The binder covers a mixed surface on its target: a greasy patch in the middle, ringed by charged side chains of both signs. The target is a HIT family protein from Eubacteriales, and the binder is a nanobody, a single antibody domain that reaches its target mainly through three loops, CDR1, CDR2 and CDR3. Everything below, structures and outcomes alike, comes from computation; no effect described here has been tested at the bench. Residues are numbered sequentially along each chain as shown.

Target sequence: MTGGIILNCLYCEKGEKLESFTLKICELKTTILYLFKEQSYRGRVVLVLKRHAEELFELTRQEQEDFIADLCLVTKAASNLFAADKINCGMYGDTVKHLHVHVVPKKEGKLDWNGIPQMNPNQVYLTDEEYEEMIRAYRDYIASKQD
Starting binder sequence: DVQLVESGGGLVQAGGSLRVSCAASGRTSIILSMGWFRQAPGKEREFVAAILILAGDTYYADSVKGRFTISRDSAKNTVYLQMNSLKPEDTAVYYCAAQPTASRELLPRPSSQDYWGQGTQVTVSS

A model of the two together, with the target as the first chain:
């Protein structure tokens, strides 16, 4: 890091690296929501903190509350939109340290039920229309809850 | 604010095939599932098939499994019911129905559907 500028952080840069595996859905109070292009778990999104912080304990108390509120809204959206039996949340960052959460809808009898989500298990990619439909559904759901 | 329009019904001989369609318009992003129910004269409206719009999962009544296939064209907001190996017992008015995300029930029931089409007649002669 050089004087508060975070070099090589794909979530800060928001360039081609980020666009290669995500599509932006919307901005929330303290996070940005991205659709994960790999859709082995239908509806998988990534919730990314707006500012560069690497661990939950680096957040102010208000940021922690806003982050959890954003996550609750997103997990509810994913659960309802994809009729999930369970939502798995994974907060990793060994390689990309900028704080982010994978939000993974899961269904009984489907991929990795009773296991943990994989990063790119079956390399399932959708059509542009399918991505746009998912993005619109997330946006509309979230907008209806934040009026 | 969601409109459903069925088409493709008609008369077909037993053992034949028919495809019915349901086009959705309006605020389609609020829809969790679309599907088909049918009602024969003097009987209750019964579930036939459904598809989850975003997840893609499909569900079938036991009486149609293996014979009917539900599918969706996302570009056209249209759901299809391909009906093969038709029997006289399949004769009914087929209604398209949609369940909004707010109700979130996994298996469709008539009481959980907020939006209905006007129906299309399917008649299977012996």
């Amino acid at each position: 890091m050089t004087g508060g500028i975070i070099l090589n952080c794909l979530y800060c840069e928001k360039g081609e690296k980020l666009e290669s595996f995500t599509l932006k859905i919307c901005e929330l109070k303290t996070t940005i929501l991205y659709l994960f292009k790999e859709q082995s778990y239908r509806g998988r999104v990534v919730l990314v903190l707006k500012r560069h912080a690497e661990e939950l304990f680096e957040l102010t108390r208000q940021e922690q509350e806003d982050f959890i509120a954003d996550l609750c809204l997103v997990t509810k959206a994913a659960s309802n939109l994809f009729a999930a039996d369970k939502i798995n949340c994974g907060m990793y960052g060994d390689t990309v340290k900028h704080l982010h959460v994978h939000v993974v809808p899961k269904k009984e009898g489907k991929l990795d039920w009773n296991g943990i989500p994989q990063m790119n298990p079956n390399q399932v990619y959708l059509t542009d229309e399918e991505y746009e439909e998912m993005i619109r559904a997330y946006r509309d759901y979230i907008a209806s809850k934040q009026d | 604010d969601v409109q459903l329009v069925e088409s493709g019904g008609g008369l077909v001989q037993a053992g034949g095939s028919l495809r019915v369609s349901c086009a959705a318009s309006g605020r389609t992003s609020i829809i969790l599932s679309m599907g088909w129910f049918r009602q024969a004269p003097g009987k209750e409206r019964e579930f036939v098939a459904a598809i989850l719009i975003l997840a893609g999962d499909t569900y079938y009544a036991d009486s149609v499994k293996g014979r009917f296939t539900i599918s969706r064209d996302s570009a056209k907001n249209t759901v299809y019911l391909q009906m093969n190996s038709l029997k006289p017992e399949d004769t009914a008015v087929y209604y398209c129905a949609a369940q909004p995300t707010a109700s979130r029930e996994l298996l469709p029931r008539p009481s959980s559907q907020d939006y209905w089409g006007q129906g299309t007649q399917v008649t299977v002669s012996s």

On the target, helix residues L81, F82, M134 and A137 supply the greasy patch, with A83 in a loop beside it. Acidic E133 and D140 and basic R136 sit on helices, D85 lies in a strand, and basic R42 and K107 come from loops. In the starting model, binder L54 in CDR2 fills the center, packing against L81, F82, E133 and M134 while its backbone hydrogen-bonds to R42. Next to it, binder A55 rests on F82, and binder D57 forms salt bridges with K107 and K110. Binder S29 in CDR1 hydrogen-bonds to D140. In CDR3, binder R104 hydrogen-bonds to N80 and to the backbone of A84, and L106 packs against A83. From the framework, binder R72 pairs with E133. Each step below mutates the current lead, the best design so far.

The first step is S to H at position 29, in CDR1. The mutation is predicted to strengthen binding, and it becomes the current lead. Serine's hydrogen bond to target D140 disappears, and histidine packs against target R136 instead. Elsewhere, binder L32 now packs on L81 and binder R104 forms a salt bridge with D85. A plausible reason is that the larger polar ring covers more of this charged edge than serine can.

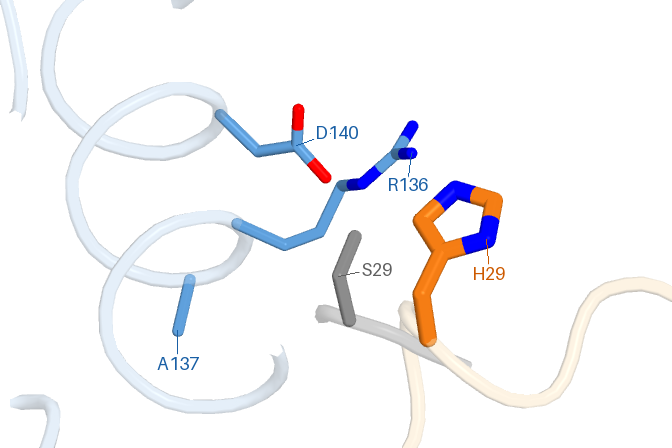
Close-up of S to H at position 29, with the old side chain in gray, the new one in orange and target residues R136, A137 and D140 in blue. The close-ups each come from a single predicted structure, whose polar contacts are dashed; only those that persist from model to model count as bonds in the text.

The second step stays at the same place, with H to Y at position 29. It underperforms the current lead in silico, so histidine stays. Tyrosine still packs on R136 and adds D140, so the contact list alone does not explain the loss. Perhaps the bulkier side chain fits less comfortably; more contacts need not mean a better interface.

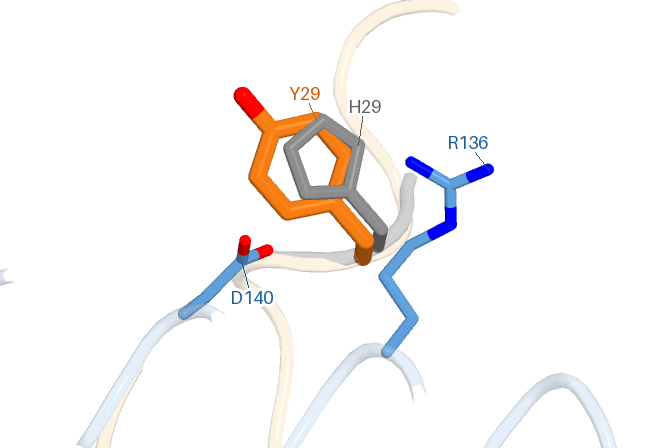
Close-up of H to Y at position 29, with target residues R136 and D140.

The next step makes three mutations in CDR3: P to K at position 100, T to K at position 101 and R to K at position 104. Together they are predicted to be beneficial, and all three are carried forward. Positions 100 and 101 make no lasting contact with the target before or after. At position 104, the arginine's salt bridge with D85 is gone in this model, and binder D57 also loses its pairing with K110. The contacts therefore do not account for the gain. Added positive charge near an acidic target residue may help at longer range, but no single lysine can be credited.

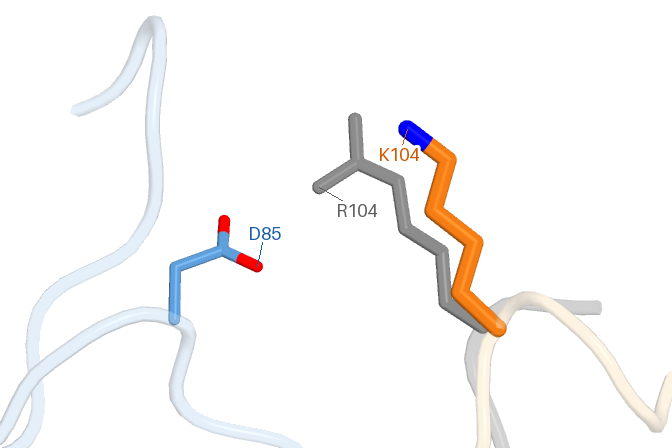
Close-up of R to K at position 104, with target residue D85.

Now a small change in CDR2, G to S at position 56. It is predicted to be neutral, and the current lead keeps its glycine. Glycine has no steady contact here, whereas serine gains a hydrogen bond to target R42. A polar side chain is at home beside an arginine, but this extra bond appears to buy nothing measurable in the prediction.

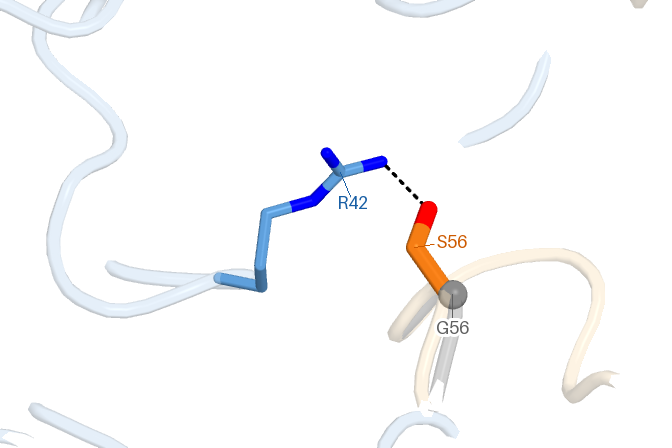
Close-up of G to S at position 56, with target residue R42.

The following step combines L to K at position 32, A to G at position 55 and A to G at position 102. The set is predicted to weaken binding by a large margin and is dropped. In the lead, L32 packs on target L81, A55 packs on F82, and A102 lightly grazes N80, L81 and A83. The model cannot place the variant with confidence, so its new contacts can't be read. One likely contributor is the charge that lysine brings to a greasy contact, though the three changes are not separated.

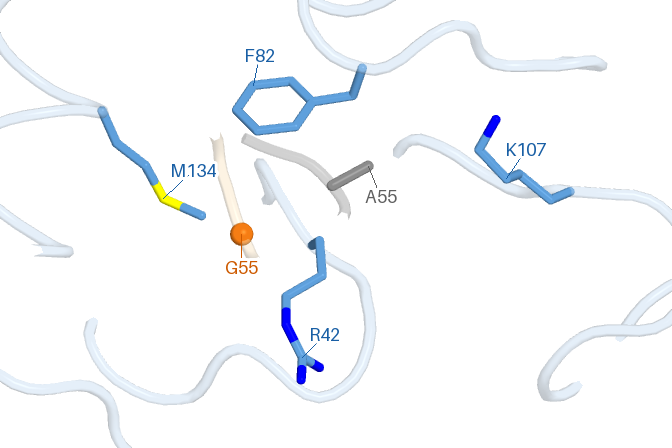
Close-up of A to G at position 55, with target residues R42, F82, K107 and M134.

Four mutations come next: I to N at position 53, L to A at position 54, D to M at position 57 and A to L at position 102. The combination is predicted to bind far more weakly, and the lead stands. Here L54 gives up a side chain that packs on L81, F82, E133, M134 and A137, and D57 gives up its salt bridge with K107. Position 53 had only a slight touch on E133. No reliable placement emerges for the variant. Alanine is too small to fill leucine's space and methionine carries no charge to pair with lysine, so both losses probably matter, in unknown proportion.

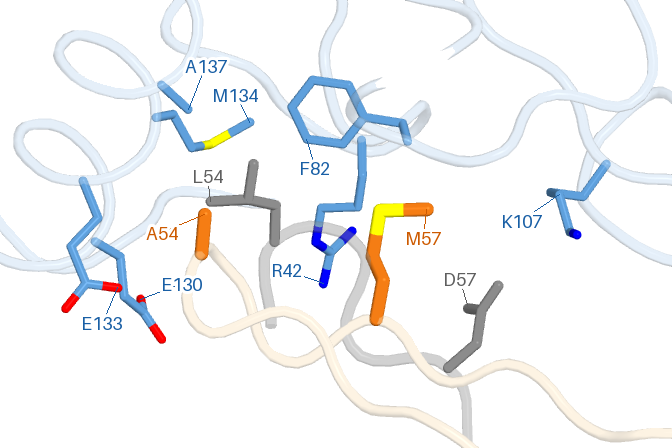
Close-up of L to A at position 54 and D to M at position 57, with target residues R42, F82, K107, E130, E133, M134 and A137.

Another step pairs H to Y at position 29 with L to E at position 32 and A to E at position 102. It is predicted to be strongly deleterious, and none of it is kept. The lead's packing of H29 on R136 and of L32 on L81 has no dependable counterpart in the variant, whose pose is uncertain. Tyrosine alone already cost something at position 29. The larger drop here may reflect acidic side chains set against a greasy surface, but the two glutamates arrive together.

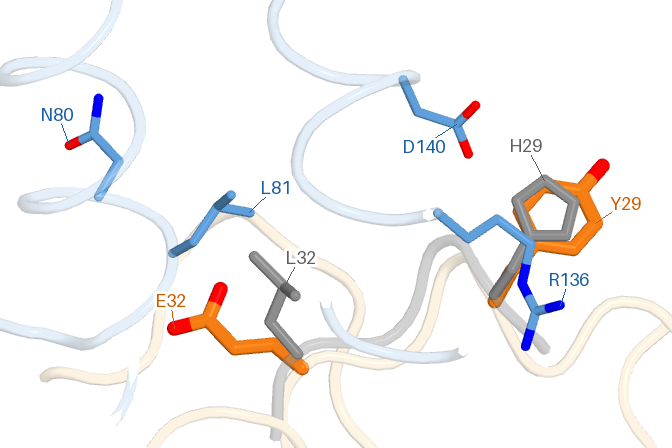
Close-up of H to Y at position 29 and L to E at position 32, with target residues N80, L81, R136 and D140.

A single mutation tests position 29 again, this time H to F. It falls far behind the current lead in silico, and histidine remains. Phenylalanine loses the packing on R136 and only brushes D140, while binder L32 lets go of L81. A ring with no polar group is probably a poor partner for this charged edge.

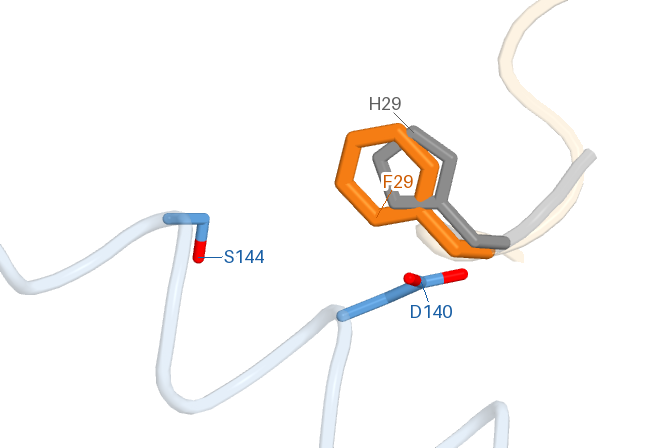
Close-up of H to F at position 29, with the old binder laid onto the new pose and target residues D140 and S144.

The same H to F at position 29 returns with A to P at position 102 and K to P at position 104. This trio is also predicted to weaken binding greatly, and the lead is unchanged. Phenylalanine now packs on D140 rather than R136, and proline 102 packs on N80, where alanine made only light contact. Position 104 touches nothing steadily in either model. Phenylalanine was already unfavorable by itself, so the data do not show what the prolines add.

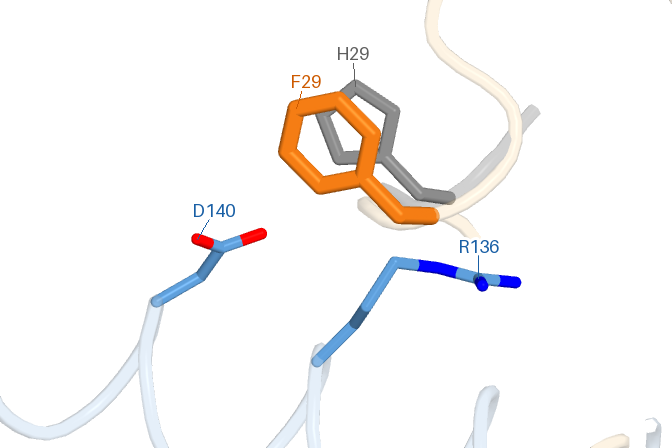
Close-up of H to F at position 29, with target residues R136 and D140.

Back in CDR2, the step is I to Y at position 53. The mutation is predicted to bind more weakly and is not adopted. Isoleucine has a glancing contact with target E133; tyrosine has no steady contact at all. The larger aromatic side chain may simply not fit well at this edge.

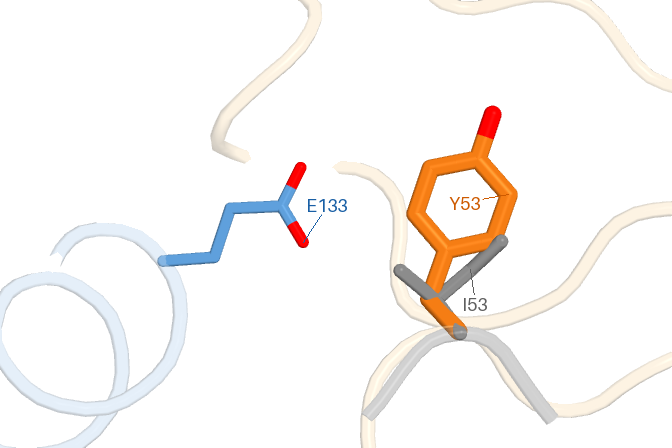
Close-up of I to Y at position 53, with target residue E133.

Four mutations now shrink or neutralize side chains: L to N at position 32, L to A at position 54, A to G at position 55 and D to G at position 57. Binding is predicted to weaken severely, and the lead survives intact. The lead's contacts at these positions are L32 on L81, L54 across the central patch, A55 on F82 and D57 paired with K107. The variant's placement is too uncertain to show what replaces them. Loss of greasy bulk and of a charge offers a reasonable explanation for the group, not for any one member.

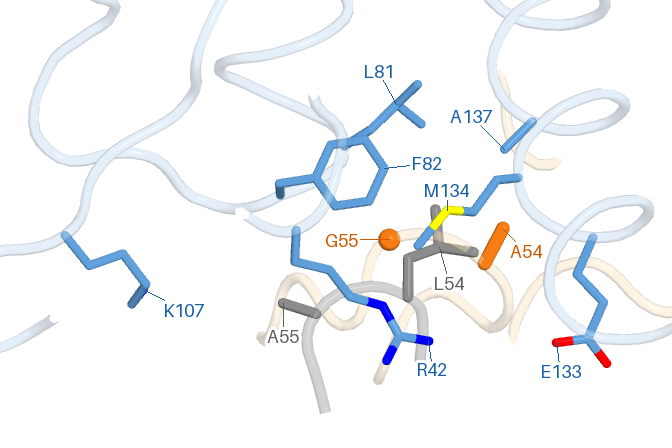
Close-up of L to A at position 54 and A to G at position 55, with target residues R42, L81, F82, K107, E133, M134 and A137.

A milder-looking set follows: L to V at position 32, I to R at position 53 and A to G at position 55. It too is predicted to be deleterious by a wide margin, and it goes no further. L32 had packed on L81, I53 had grazed E133 and A55 had packed on F82. An arginine near E133 might sound attractive on charge alone, yet the model finds no trustworthy pose, and the mixture hides which mutation does the harm.

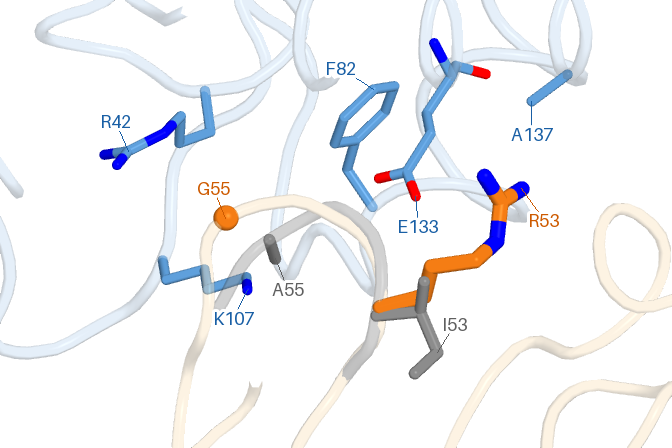
Close-up of A to G at position 55 and I to R at position 53, with the variant laid onto the earlier design's pose and target residues R42, F82, K107, E133 and A137.

The next combination is H to Y at position 29, I to L at position 53, L to I at position 54 and D to F at position 57. It underperforms badly in silico, leaving the lead in place. Isoleucine keeps the greasy character of L54 but has a different shape, while phenylalanine removes the charge that D57 offers to K107. With no confident model of the variant, the lost charge is a sensible suspect rather than a proven cause.

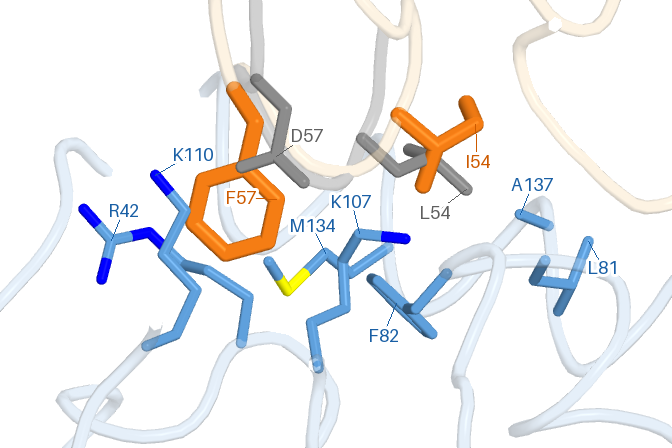
Close-up of L to I at position 54 and D to F at position 57, with target residues R42, L81, F82, K107, K110, M134 and A137.

CDR2 changes at four neighboring positions in this step: L to H at position 52, I to T at position 53, L to F at position 54 and D to N at position 57. The result is predicted to bind much more weakly, so the lead carries on. L52 had made slight contact with A83 and K107. Asparagine is close to aspartate in size but uncharged, so it cannot keep the salt bridge with K107. That may contribute, although phenylalanine also replaces the central leucine and the variant's own contacts are unresolved.

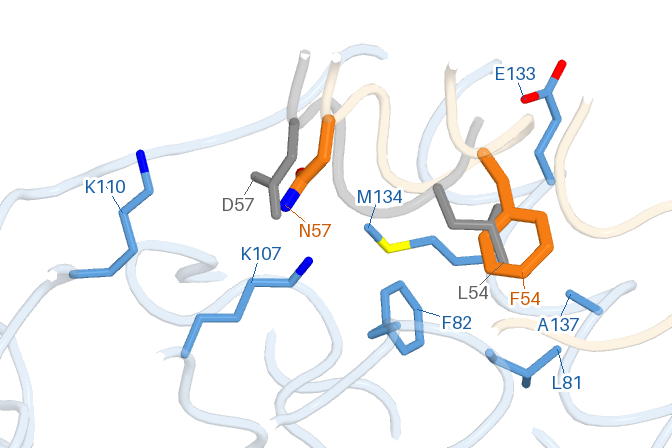
Close-up of L to F at position 54 and D to N at position 57, with target residues L81, F82, K107, K110, E133, M134 and A137.

Here the mutations are H to D at position 29, I to T at position 53, L to I at position 54 and D to G at position 57. Together they are predicted to be heavily deleterious, and all are discarded. Aspartate at 29 would face a neighborhood holding both R136 and acidic D140, while glycine at 57 abandons the pairing with K107. The interface cannot be modelled reliably, so the loss of that charge pair is only one possible reason.

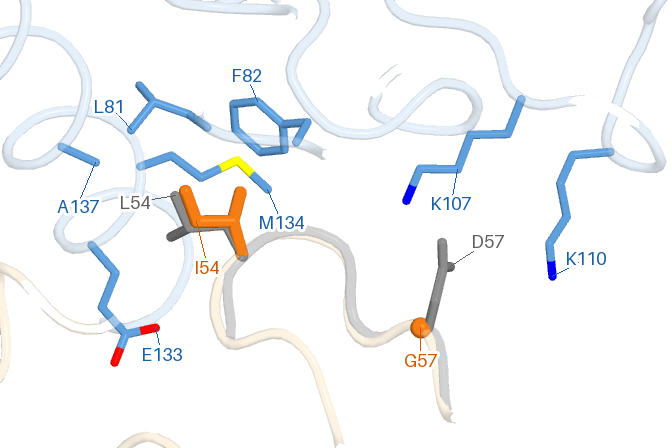
Close-up of L to I at position 54 and D to G at position 57, with the variant laid onto the earlier design's pose and target residues L81, F82, K107, K110, E133, M134 and A137.

Three mutations follow in a row along CDR2: L to Y at position 52, I to S at position 53 and L to F at position 54. Predicted binding drops steeply, and the lead holds. D57 is untouched this time, so loss of its charge can't be the explanation. Bulky rings at 52 and 54 may crowd the space around the greasy patch, but the variant lacks a clear pose to confirm it.

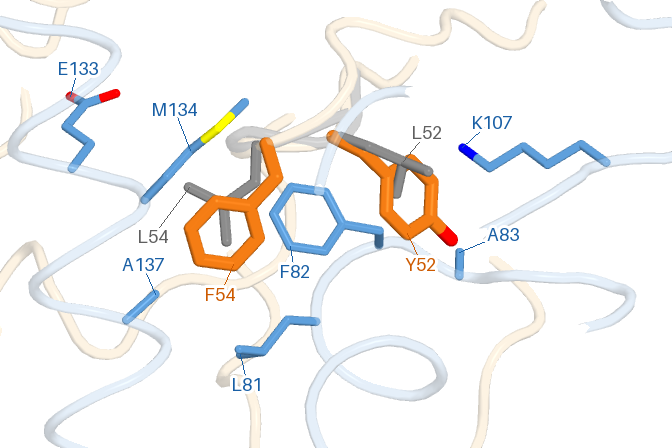
Close-up of L to F at position 54 and L to Y at position 52, with the variant laid onto the earlier design's pose and target residues L81, F82, A83, K107, E133, M134 and A137.

One mutation stands alone in the next step, A to W at position 55. It is predicted to weaken binding drastically, and alanine stays. The small methyl group of alanine packs on F82, and no confident arrangement is found with tryptophan in its place. Because nothing else changes, the effect belongs to this position: the likeliest reading is that there is no room for so large a side chain.

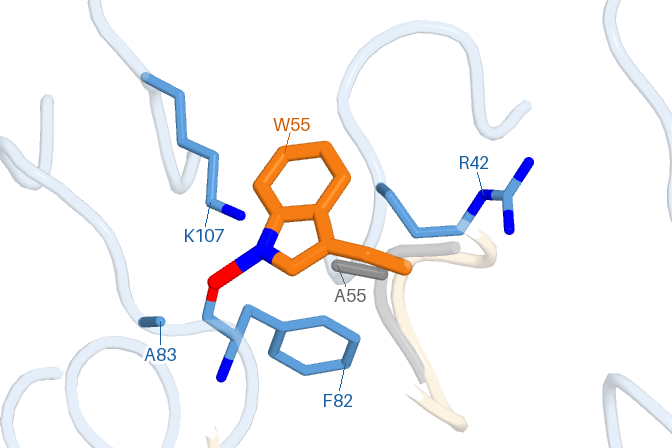
Close-up of A to W at position 55, with target residues R42, F82, A83 and K107.

This step brings S to T at position 33, I to V at position 53, G to S at position 56 and Q to L at position 99. The set outperforms the current lead in silico and replaces it. Valine keeps the light touch on E133, and serine 56 makes slight contact with R42. Positions 33 and 99 have no steady target contact before or after. The contacts barely change, so they do not explain the gain, and credit cannot be divided among the four.

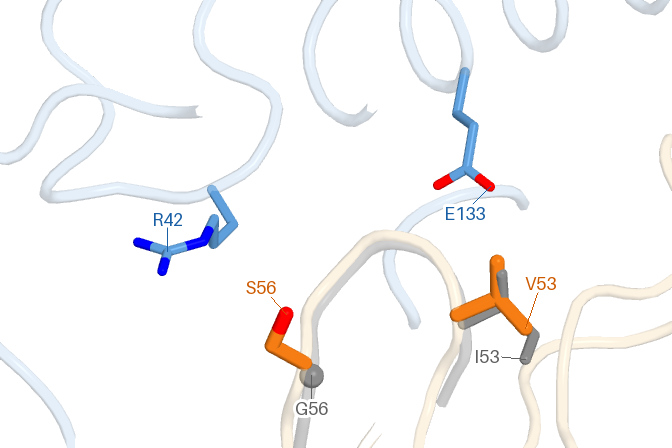
Close-up of I to V at position 53 and G to S at position 56, with target residues R42 and E133.

That last lead is the overall best design, predicted to bind far more tightly than the starting one.

Final binder sequence: DVQLVESGGGLVQAGGSLRVSCAASGRTHIILTMGWFRQAPGKEREFVAAILVLASDTYYADSVKGRFTISRDSAKNTVYLQMNSLKPEDTAVYYCAALKKASKELLPRPSSQDYWGQGTQVTVSS

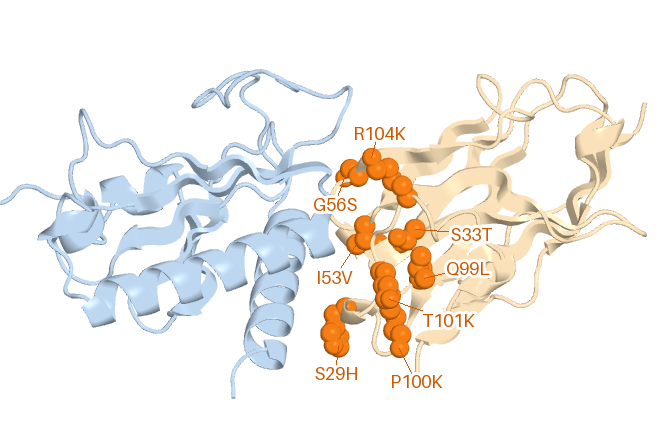
The whole final complex, with the target in pale blue, the binder in pale orange and the side chains that differ from the start as orange spheres.

What does this target want from a binder? The predictions favor a greasy center held by charged contacts around it. Binder L54 is the central piece, packing on L81, F82, E133, M134 and A137. Alanine, isoleucine and phenylalanine all appear there only in failing combinations, so keeping leucine is the cautious choice, not an isolated result. Binder L32 on L81 tells a similar story: lysine, glutamate, asparagine and valine each occur in sets that lose heavily.

Position 55 wants something small against F82. Tryptophan alone is predicted to be very damaging; glycine fares badly too, but always in company. Position 57 favors an acidic side chain to pair with K107, and every set that removes it does poorly, again without a clean single test. Binder R72, never mutated, keeps its salt bridge with E133.

At position 29, histidine is the best of the residues tried. In the final model it both packs on and hydrogen-bonds to R136. Tyrosine and phenylalanine are each predicted to be worse when tested alone, phenylalanine by more. At position 53, tyrosine is unfavorable by itself, while valine is acceptable within an improved set.

In CDR3, lysines at 100, 101 and 104 are favored as a group. The final model shows K104 in a salt bridge with D85, although that contact was absent when the lysine first appeared. A102 packs on A83, and its replacements never appear in a winning set. Position 56 tolerates serine, with no clear benefit of its own.

The predictions therefore advise against large side chains at position 55, against aromatic replacements for H29, and against altering several core CDR2 residues at once. They also leave a useful caution: some gains come with no visible new contact, and some added contacts bring no gain.